Engineer: The target is a carboxypeptidase-like regulatory domain-containing protein from Flavobacterium, possibly just one domain of it: MKNFLIALFLGLSAIVYSQNNLKGNVSNINKEKIKGVLVAIPELHKETTTDEFGNFKFDKLASGSFSIIFSHPNYDGYTSIVVLNKKENSYDVVLLEEHTKK

The starting binder is an antibody Fv, with heavy (HC) and light (LC) chains each numbered sequentially: VH: EVQLVESGGGLVKPGGSLKLSCTASGFNIKEYSMSWVRQTPEKRLEWVAFIFKRLKSSYYPDTVKGRFTISRDNAENTLYLQMSSLKSEDTAIYYCARHEDSTMEYWGLGTTLTVSS VL: DIQMTQSPSSLSASLGGRVTITCKASQDIADELAWYQHKPGKGPRLLIHYASTLQPGIPSRFSGSGSGRDYSFSISNLEPEDVATYYCLQSFRGDSFGAGTKLELK

Backbone model:
Amino acid sequence: MKNFLIALFLGLSAIVYSQNNLKGNVSNINKEKIKGVLVAIPELHKETTTDEFGNFKFDKLASGSFSIIFSHPNYDGYTSIVVLNKKENSYDVVLLEEHTKK
Amino acid sequence: EVQLVESGGGLVKPGGSLKLSCTASGFNIKEYSMSWVRQTPEKRLEWVAFIFKRLKSSYYPDTVKGRFTISRDNAENTLYLQMSSLKSEDTAIYYCARHEDSTMEYWGLGTTLTVSS
Amino acid sequence: DIQMTQSPSSLSASLGGRVTITCKASQDIADELAWYQHKPGKGPRLLIHYASTLQPGIPSRFSGSGSGRDYSFSISNLEPEDVATYYCLQSFRGDSFGAGTKLELK
């Protein structure tokens, strides 16, 4: 009985990812941290900015694949896809200074 | 005091266009995310447009995407909803709302759009 | 997309009574749920946000509870001014409203 319930619980736990945290750090190519970077997830209507250490955080996000946008007046804009599929997610970004395109 | 006042509603034939305005007072609209929400004749509330406070982009549900455009004029402290290719199902009372984080905390009184032959 | 199932669609109760309205989300919404009161000719009024936090100026006879997918809203000591339509809103992924509950007094 006890082992059978544990197996059932583990199966249910494997499919329950309804809330995700996302954090990351934004720097330039010289590894200097960038404060005041706008970070947005449009499909979730969420946005934040990086702190003085270049860190950003979103709590309690839905699971899925979403657009993520990084914007700062002194840097080229950056857009990517983030996949949120576990409780803790991390996404570090290097921004290129304006006029330094790949 | 936070106030939102919608205007510009009226009667429009199907396929027509109309621009709604929402004048804000007591705060600067550039500092808040804003939405348009409509109430249908069946008393359903439906979100129809969202604009970020800082990001230069806007977001729409599929039912209105390509036909509705949200915008704002920070100098006039006014939010807009430009609507085109209007359909009878767009008949509704339209509200603008100010977001506080993810919650729509302040709403206007609404302006009525009727789309009828 | 997250669907909100609000129950009941209408209800009738006596002055001084208590009513409870429920909303069930199609997935866990992490308490990102608000309750609104709407009267004809006025804009919706935010009563409760984050499932259970009462807005400033809202009487304490309004309350909210719940977590995960299941949320409840109650009004105690019903007064005539409570006649309205009530809506839940989830803001965990986009914005979606419950269908509404029309409250009438008997």

How does it sit?

Analyst: HC W47, F50 and F52 gather around target H45, which also hydrogen bonds to LC D95. HC L55 lies against the target's strand residues L38 and I69, and LC E32 forms a salt bridge with target K46. LC D28, F92 and R93 reach the target's loops around Q19 and A62. These structures, and every change in binding we discuss, are a model's predictions rather than measurements.

Engineer: With that design as the reference, what does LC Y50L do? The CDR-L2 tyrosine hydrogen bonds to target K60.

Analyst: Predicted binding is essentially unchanged, so the reference stays. Leucine finds no lasting contact, which suggests the bond to K60 is dispensable. Elsewhere, LC G94 gains a backbone bond with target L44, and HC L55 loses target I69.

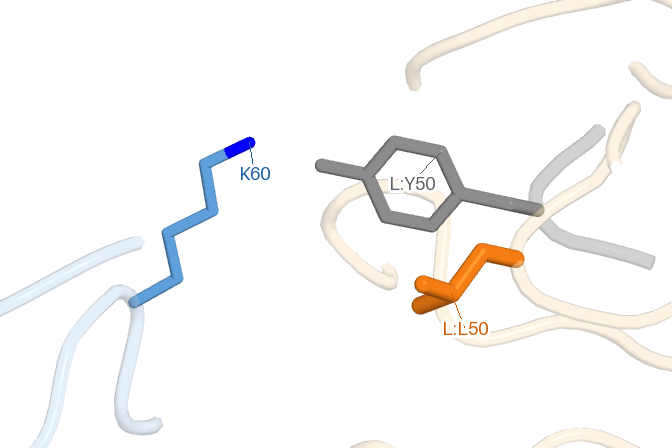
LC Y50L beside target K60, with the old side chain gray, the new one orange and target residues blue. Each close-up shows one of several predicted models, with close polar atoms joined by dashes; a bond that most other predictions lack is treated as absent in the text.

Engineer: What about LC F92V/G94R, in CDR-L3? F92 rests on target L61 and A62, while G94 only grazes target E43, L44 and H45.

Analyst: The pair is computed to be unfavorable. The model cannot place this design reliably, so there are no new contacts to read. Losing the ring or crowding the glycine's space could each matter.

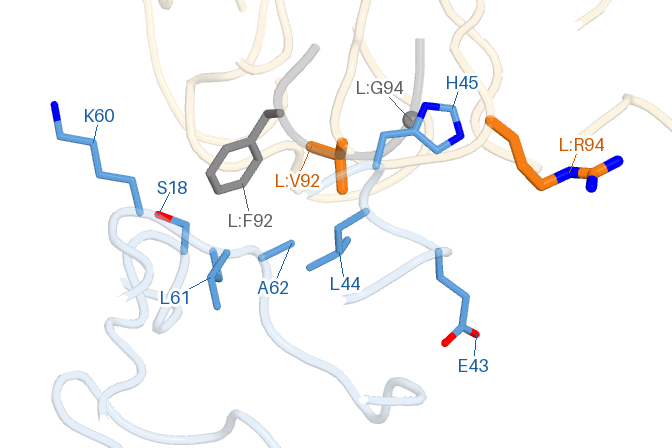
LC F92V/G94R with target residues including E43, L44, H45, L61 and A62.

Engineer: HC F52 in CDR-H2 lies against target P42, H45 and E47. How does F52N fare?

Analyst: It is computed to be neutral and is not kept. Asparagine retains only P42, while LC D95 settles against target H45. An aromatic ring appears unnecessary here.

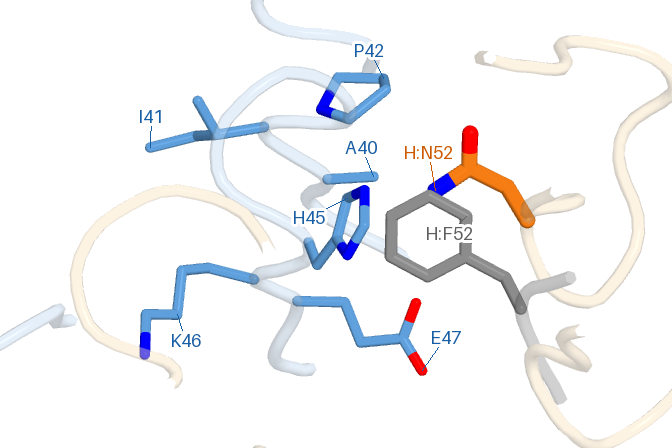
HC F52N with target A40 through E47.

Engineer: And HC R54I with LC D28N? R54 brushes target L38, and D28 in CDR-L1 hydrogen bonds to target S18 and Q19.

Analyst: That design is predicted to bind much more weakly. Its placement is too uncertain to explain why. Both changes remove a charge, but their effects cannot be separated.

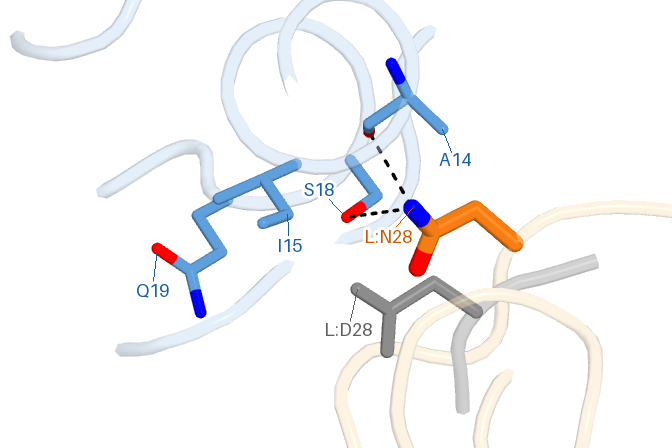
LC D28N near target A14, I15, S18 and Q19.

Engineer: HC S102 in CDR-H3 makes only glancing contact with target K46. What comes of S102L?

Analyst: Binding is computed to be about the same. Leucine makes no consistent contact, so its extra hydrophobic surface seems to go unused.

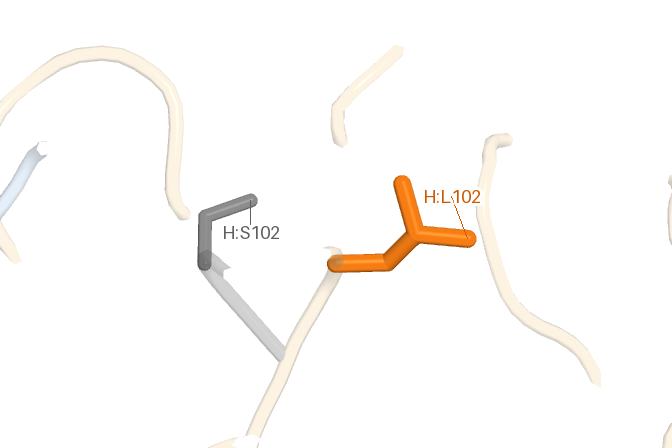
HC S102L, with the old binder laid onto the new pose and no target residue near enough to draw.

Engineer: Take HC F52L with LC F92Y. The first phenylalanine meets target P42, H45 and E47, the second target L61 and A62.

Analyst: Together they are predicted to bind more weakly, and no dependable structure emerges. HC 52 tolerates losing its ring to asparagine, which casts some suspicion on the new hydroxyl at LC 92, but leucine could also be responsible.

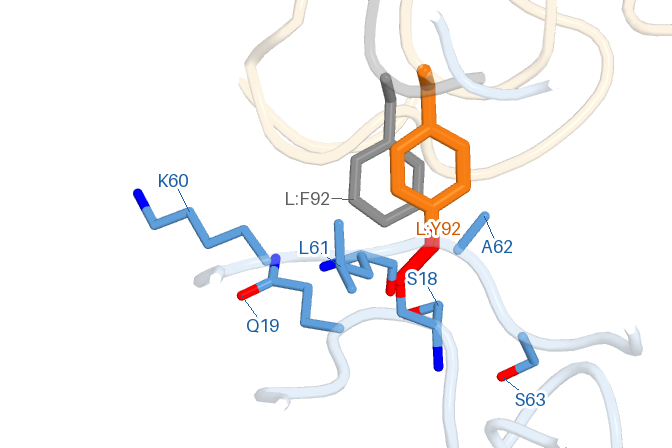
LC F92Y among target S18, Q19 and K60 through S63.

Engineer: How about HC F52Q/S57V? F52 has those same contacts, and S57, also in CDR-H2, has no regular partner.

Analyst: This is computed to be strongly favorable and becomes the reference. Q52 sits against target A40 and P42 and hydrogen bonds to target E47 and the K46 backbone. V57 covers target P42 and I69. Glutamine plausibly reaches polar partners that the shorter asparagine misses, while valine adds nonpolar packing. Neither change appears alone, so the credit belongs to the pair.

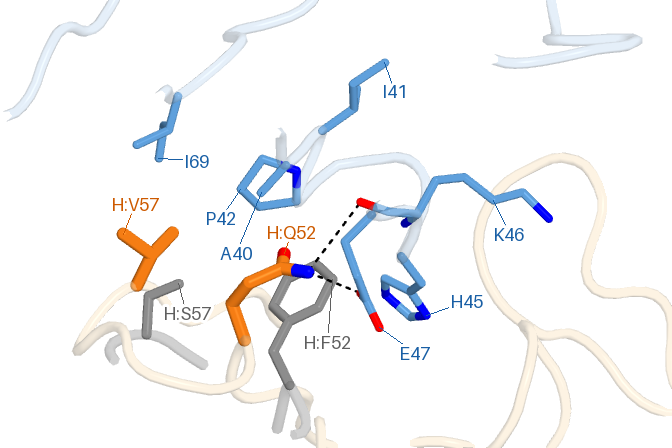
HC F52Q/S57V with target residues including A40, P42, K46, E47 and I69.

Engineer: On that reference, what does HC Y59F/S102P do? Y59 in CDR-H2 leans on target E43, and S102 skims target K46.

Analyst: The predicted binding hardly moves, and neither change is kept. F59 still leans on E43, while P102 has no stable contact. The tyrosine hydroxyl seems to contribute little.

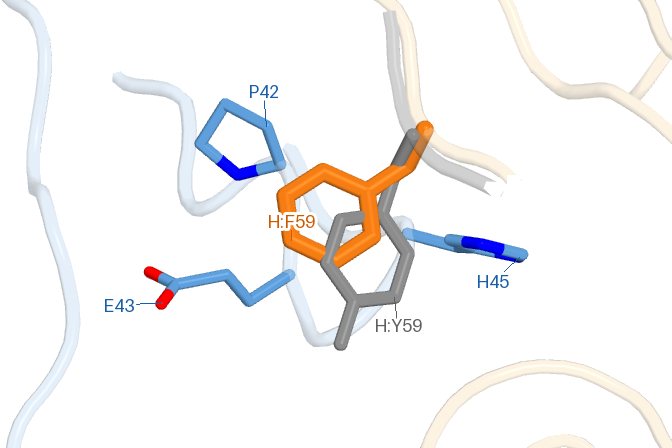
HC Y59F near target P42, E43 and H45.

Engineer: LC F92 now touches target K60, L61 and A62. What happens with F92W?

Analyst: The change is computed to be unfavorable. Tryptophan keeps those contacts and adds target Q19, but LC D28 loses its bond to Q19, LC A30 leaves target K60, and HC Q52 loses its bond to the target K46 backbone. The larger ring probably nudges its neighbors out of position.

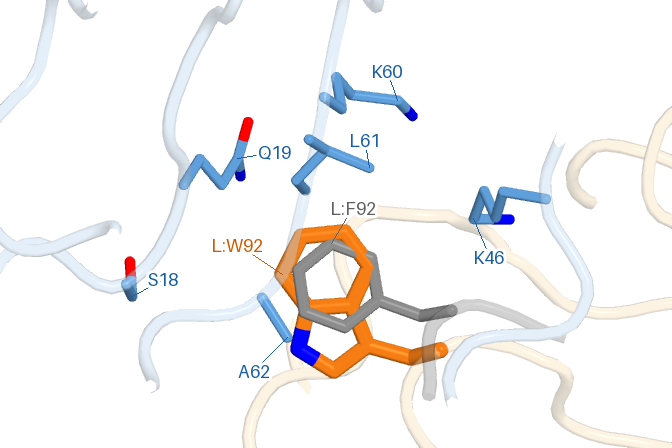
LC F92W with target S18, Q19, K46, K60, L61 and A62.

Engineer: And HC F50L, where the CDR-H2 ring lies against target H45?

Analyst: Much weaker binding is predicted. Leucine touches H45 and target P42, but HC W47 loses H45, HC Q52 leaves target A40, and HC S33 loses a hydrogen bond to target E47. A new salt bridge from HC K53 to E47 does not compensate. The flat ring likely helps seat the histidine in a way a branched side chain cannot.

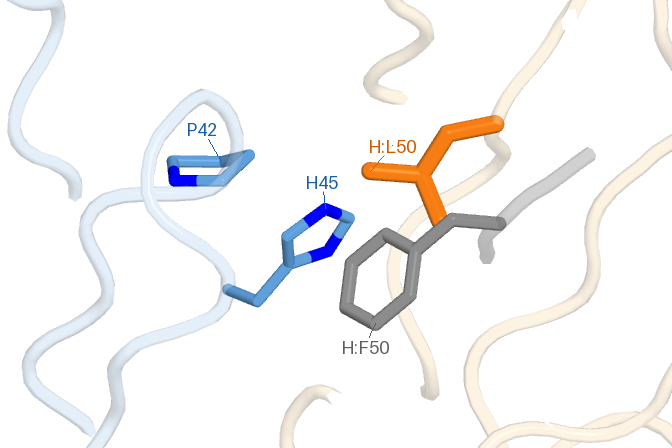
HC F50L beside target P42 and H45.

Engineer: HC L55 in CDR-H2 covers target L38 and I69. What is the result of L55H?

Analyst: It is computed to be highly unfavorable. Histidine keeps I69 but loses L38. Hydrogen bonds from HC Q52 and the LC S91 backbone to target K46 disappear, as does the one from HC S33 to target E47. E47 gains a salt bridge with HC K53 but also lies near the like charge of HC D101. A polar ring probably fits this aliphatic patch poorly.

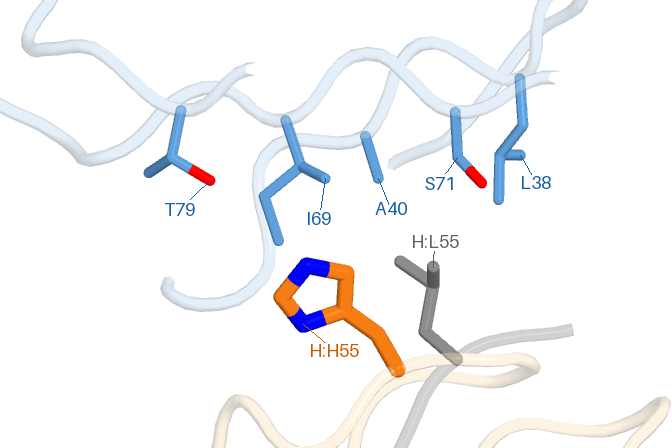
HC L55H with target L38, A40, I69, S71 and T79.

Engineer: What about LC D28Q? In this reference the aspartate touches target Q19 and hydrogen bonds to it.

Analyst: The design is predicted to bind more weakly. Glutamine still touches Q19, but the hydrogen bond is gone. A short, charged acceptor may suit this spot, which would also fit the earlier design containing D28N.

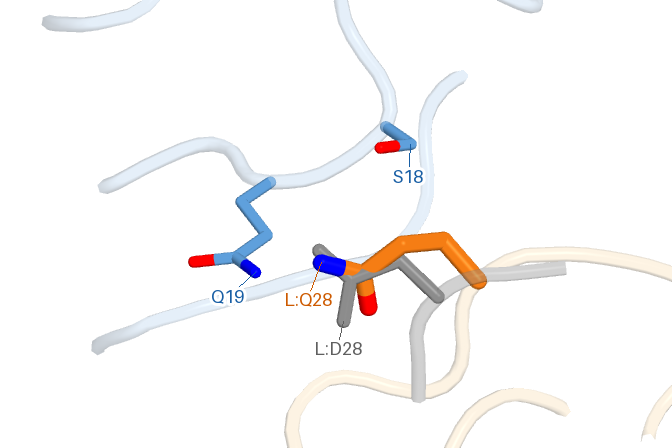
LC D28Q beside target S18 and Q19.

Engineer: Does HC S102N alter anything, given the serine's faint contact with target K46?

Analyst: It is computed to make no real difference. Asparagine only skirts target H45, K46 and E47. Leucine, proline and asparagine all seem tolerated here, probably because the position is peripheral.

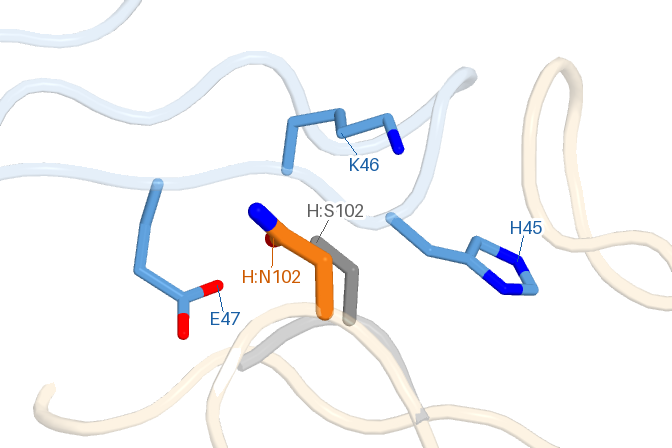
HC S102N near target H45, K46 and E47.

Engineer: LC G94 sits just at the edge of target E43, L44 and H45. How does G94L do?

Analyst: Weaker binding is predicted. Leucine contacts E43, and their backbones hydrogen bond. However, HC W47 loses H45, HC S33 loses its bond to target E47, and HC Q52 loses its bond to the target K46 backbone. Glycine's small size or flexibility may let the loop fit without disturbing these contacts, consistent with the design containing G94R.

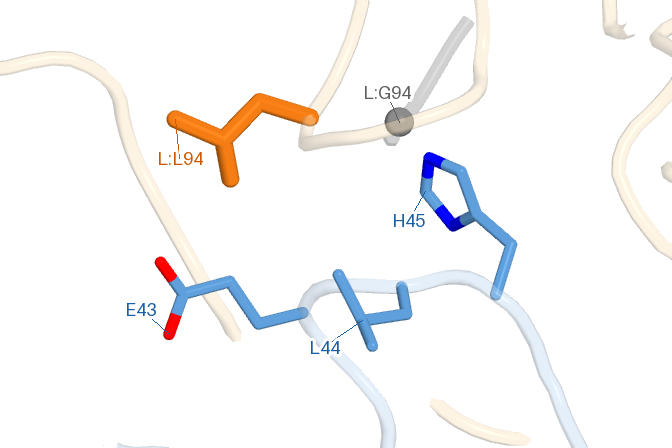
LC G94L with target E43, L44 and H45.

Engineer: And HC Y59N, replacing the tyrosine that rests on target E43?

Analyst: This change is computed to be favorable, and the design becomes the reference. Asparagine gives up E43 and hydrogen bonds to target H45. Since phenylalanine there made little difference, the likely benefit is a short polar group positioned to meet the histidine.

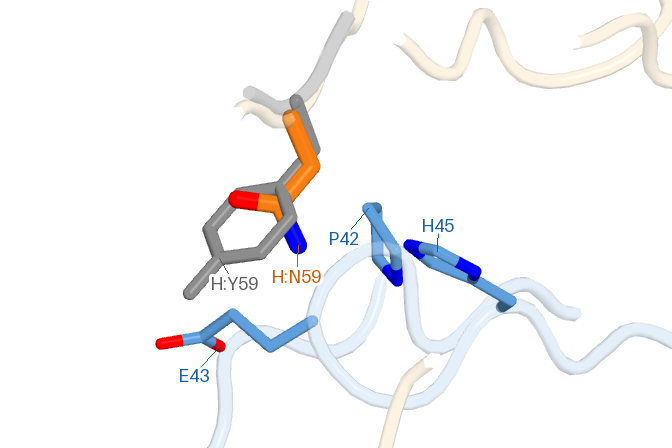
HC Y59N with target P42, E43 and H45.

Engineer: LC D95 in CDR-L3 hydrogen bonds to target H45. What does D95E do?

Analyst: The design is predicted to bind more tightly and takes over as the reference. Glutamate keeps the hydrogen bond and also lies against H45. Its extra methylene probably gives a closer fit while preserving the acidic group.

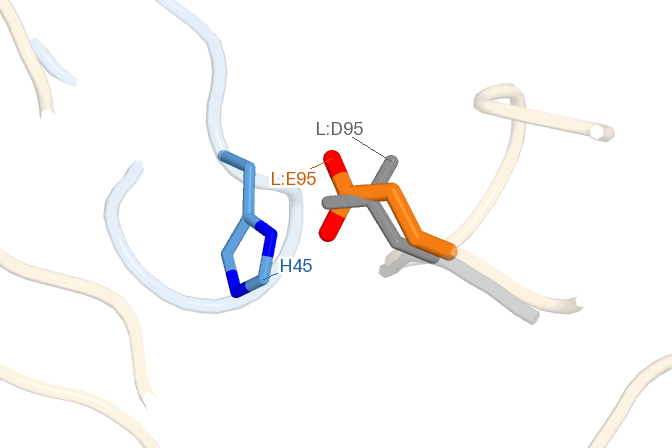
LC D95E beside target H45.

Engineer: What about HC L55F with LC R93K? L55 covers target L38 and I69. R93 in CDR-L3 lies along target L44 and F66 and hydrogen bonds to the target S63 backbone.

Analyst: The combination is computed to be very unfavorable. F55 keeps its contacts and adds target S71. K93 keeps L44 and F66 and adds target A62, but loses the backbone bond. The ring may be too bulky, or lysine may be a poor stand-in for arginine's broad hydrogen-bonding group; this design cannot tell us which.

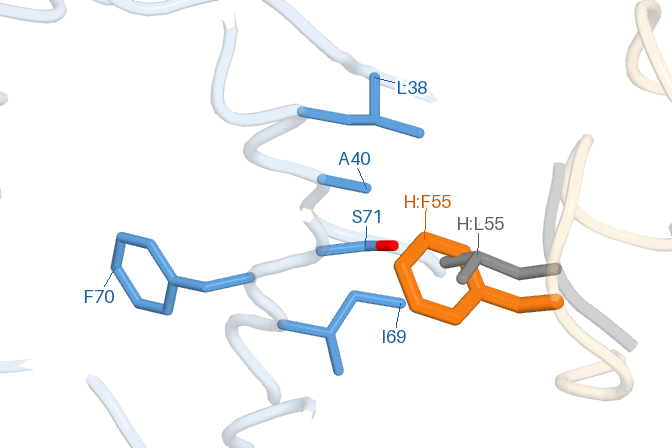
HC L55F with target L38, A40, I69, F70 and S71.

Engineer: Which design comes out best overall?

Analyst: The one carrying HC F52Q/S57V/Y59N and LC D95E. It has a confidently modelled interface and is predicted to bind much more tightly than the start: VH: EVQLVESGGGLVKPGGSLKLSCTASGFNIKEYSMSWVRQTPEKRLEWVAFIQKRLKVSNYPDTVKGRFTISRDNAENTLYLQMSSLKSEDTAIYYCARHEDSTMEYWGLGTTLTVSS VL: DIQMTQSPSSLSASLGGRVTITCKASQDIADELAWYQHKPGKGPRLLIHYASTLQPGIPSRFSGSGSGRDYSFSISNLEPEDVATYYCLQSFRGESFGAGTKLELK

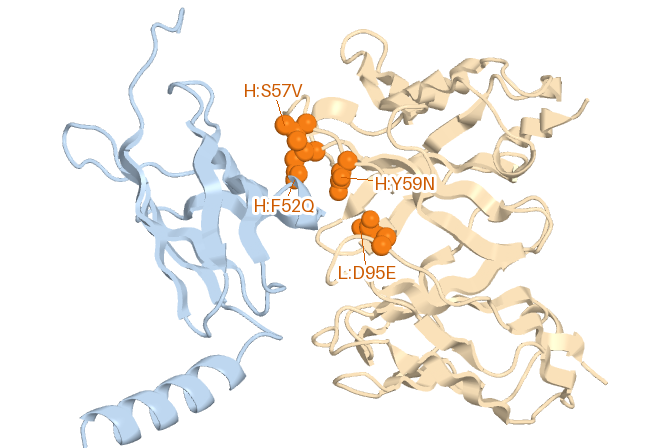
The final complex, with the target pale blue, the binder pale orange and side chains that differ from the start as orange spheres.

Engineer: So what does this target want from a binder?

Analyst: The predictions favor surrounding target H45 with aromatic rings at HC W47 and F50 and hydrogen-bonding partners at HC N59 and LC E95. Nearby, they favor HC Q52 and V57 together, with glutamine bonding to target K46 and E47 and valine covering target P42. Target L38 and I69 seem best matched by an aliphatic residue such as HC L55.

On the light chain, they favor keeping D28 for target Q19, phenylalanine at 92 for target L61 and A62, and glycine at 94. LC E32 and R93 keep their contacts in the best design, though neither is changed alone. LC 50 and HC 102 appear permissive.

The predictions argue against extra bulk at LC 92 or 94, a longer neutral side chain at LC 28, leucine at HC 50 and histidine at HC 55. Added contacts tend not to help when they cost the existing ones around target H45, K46 and E47.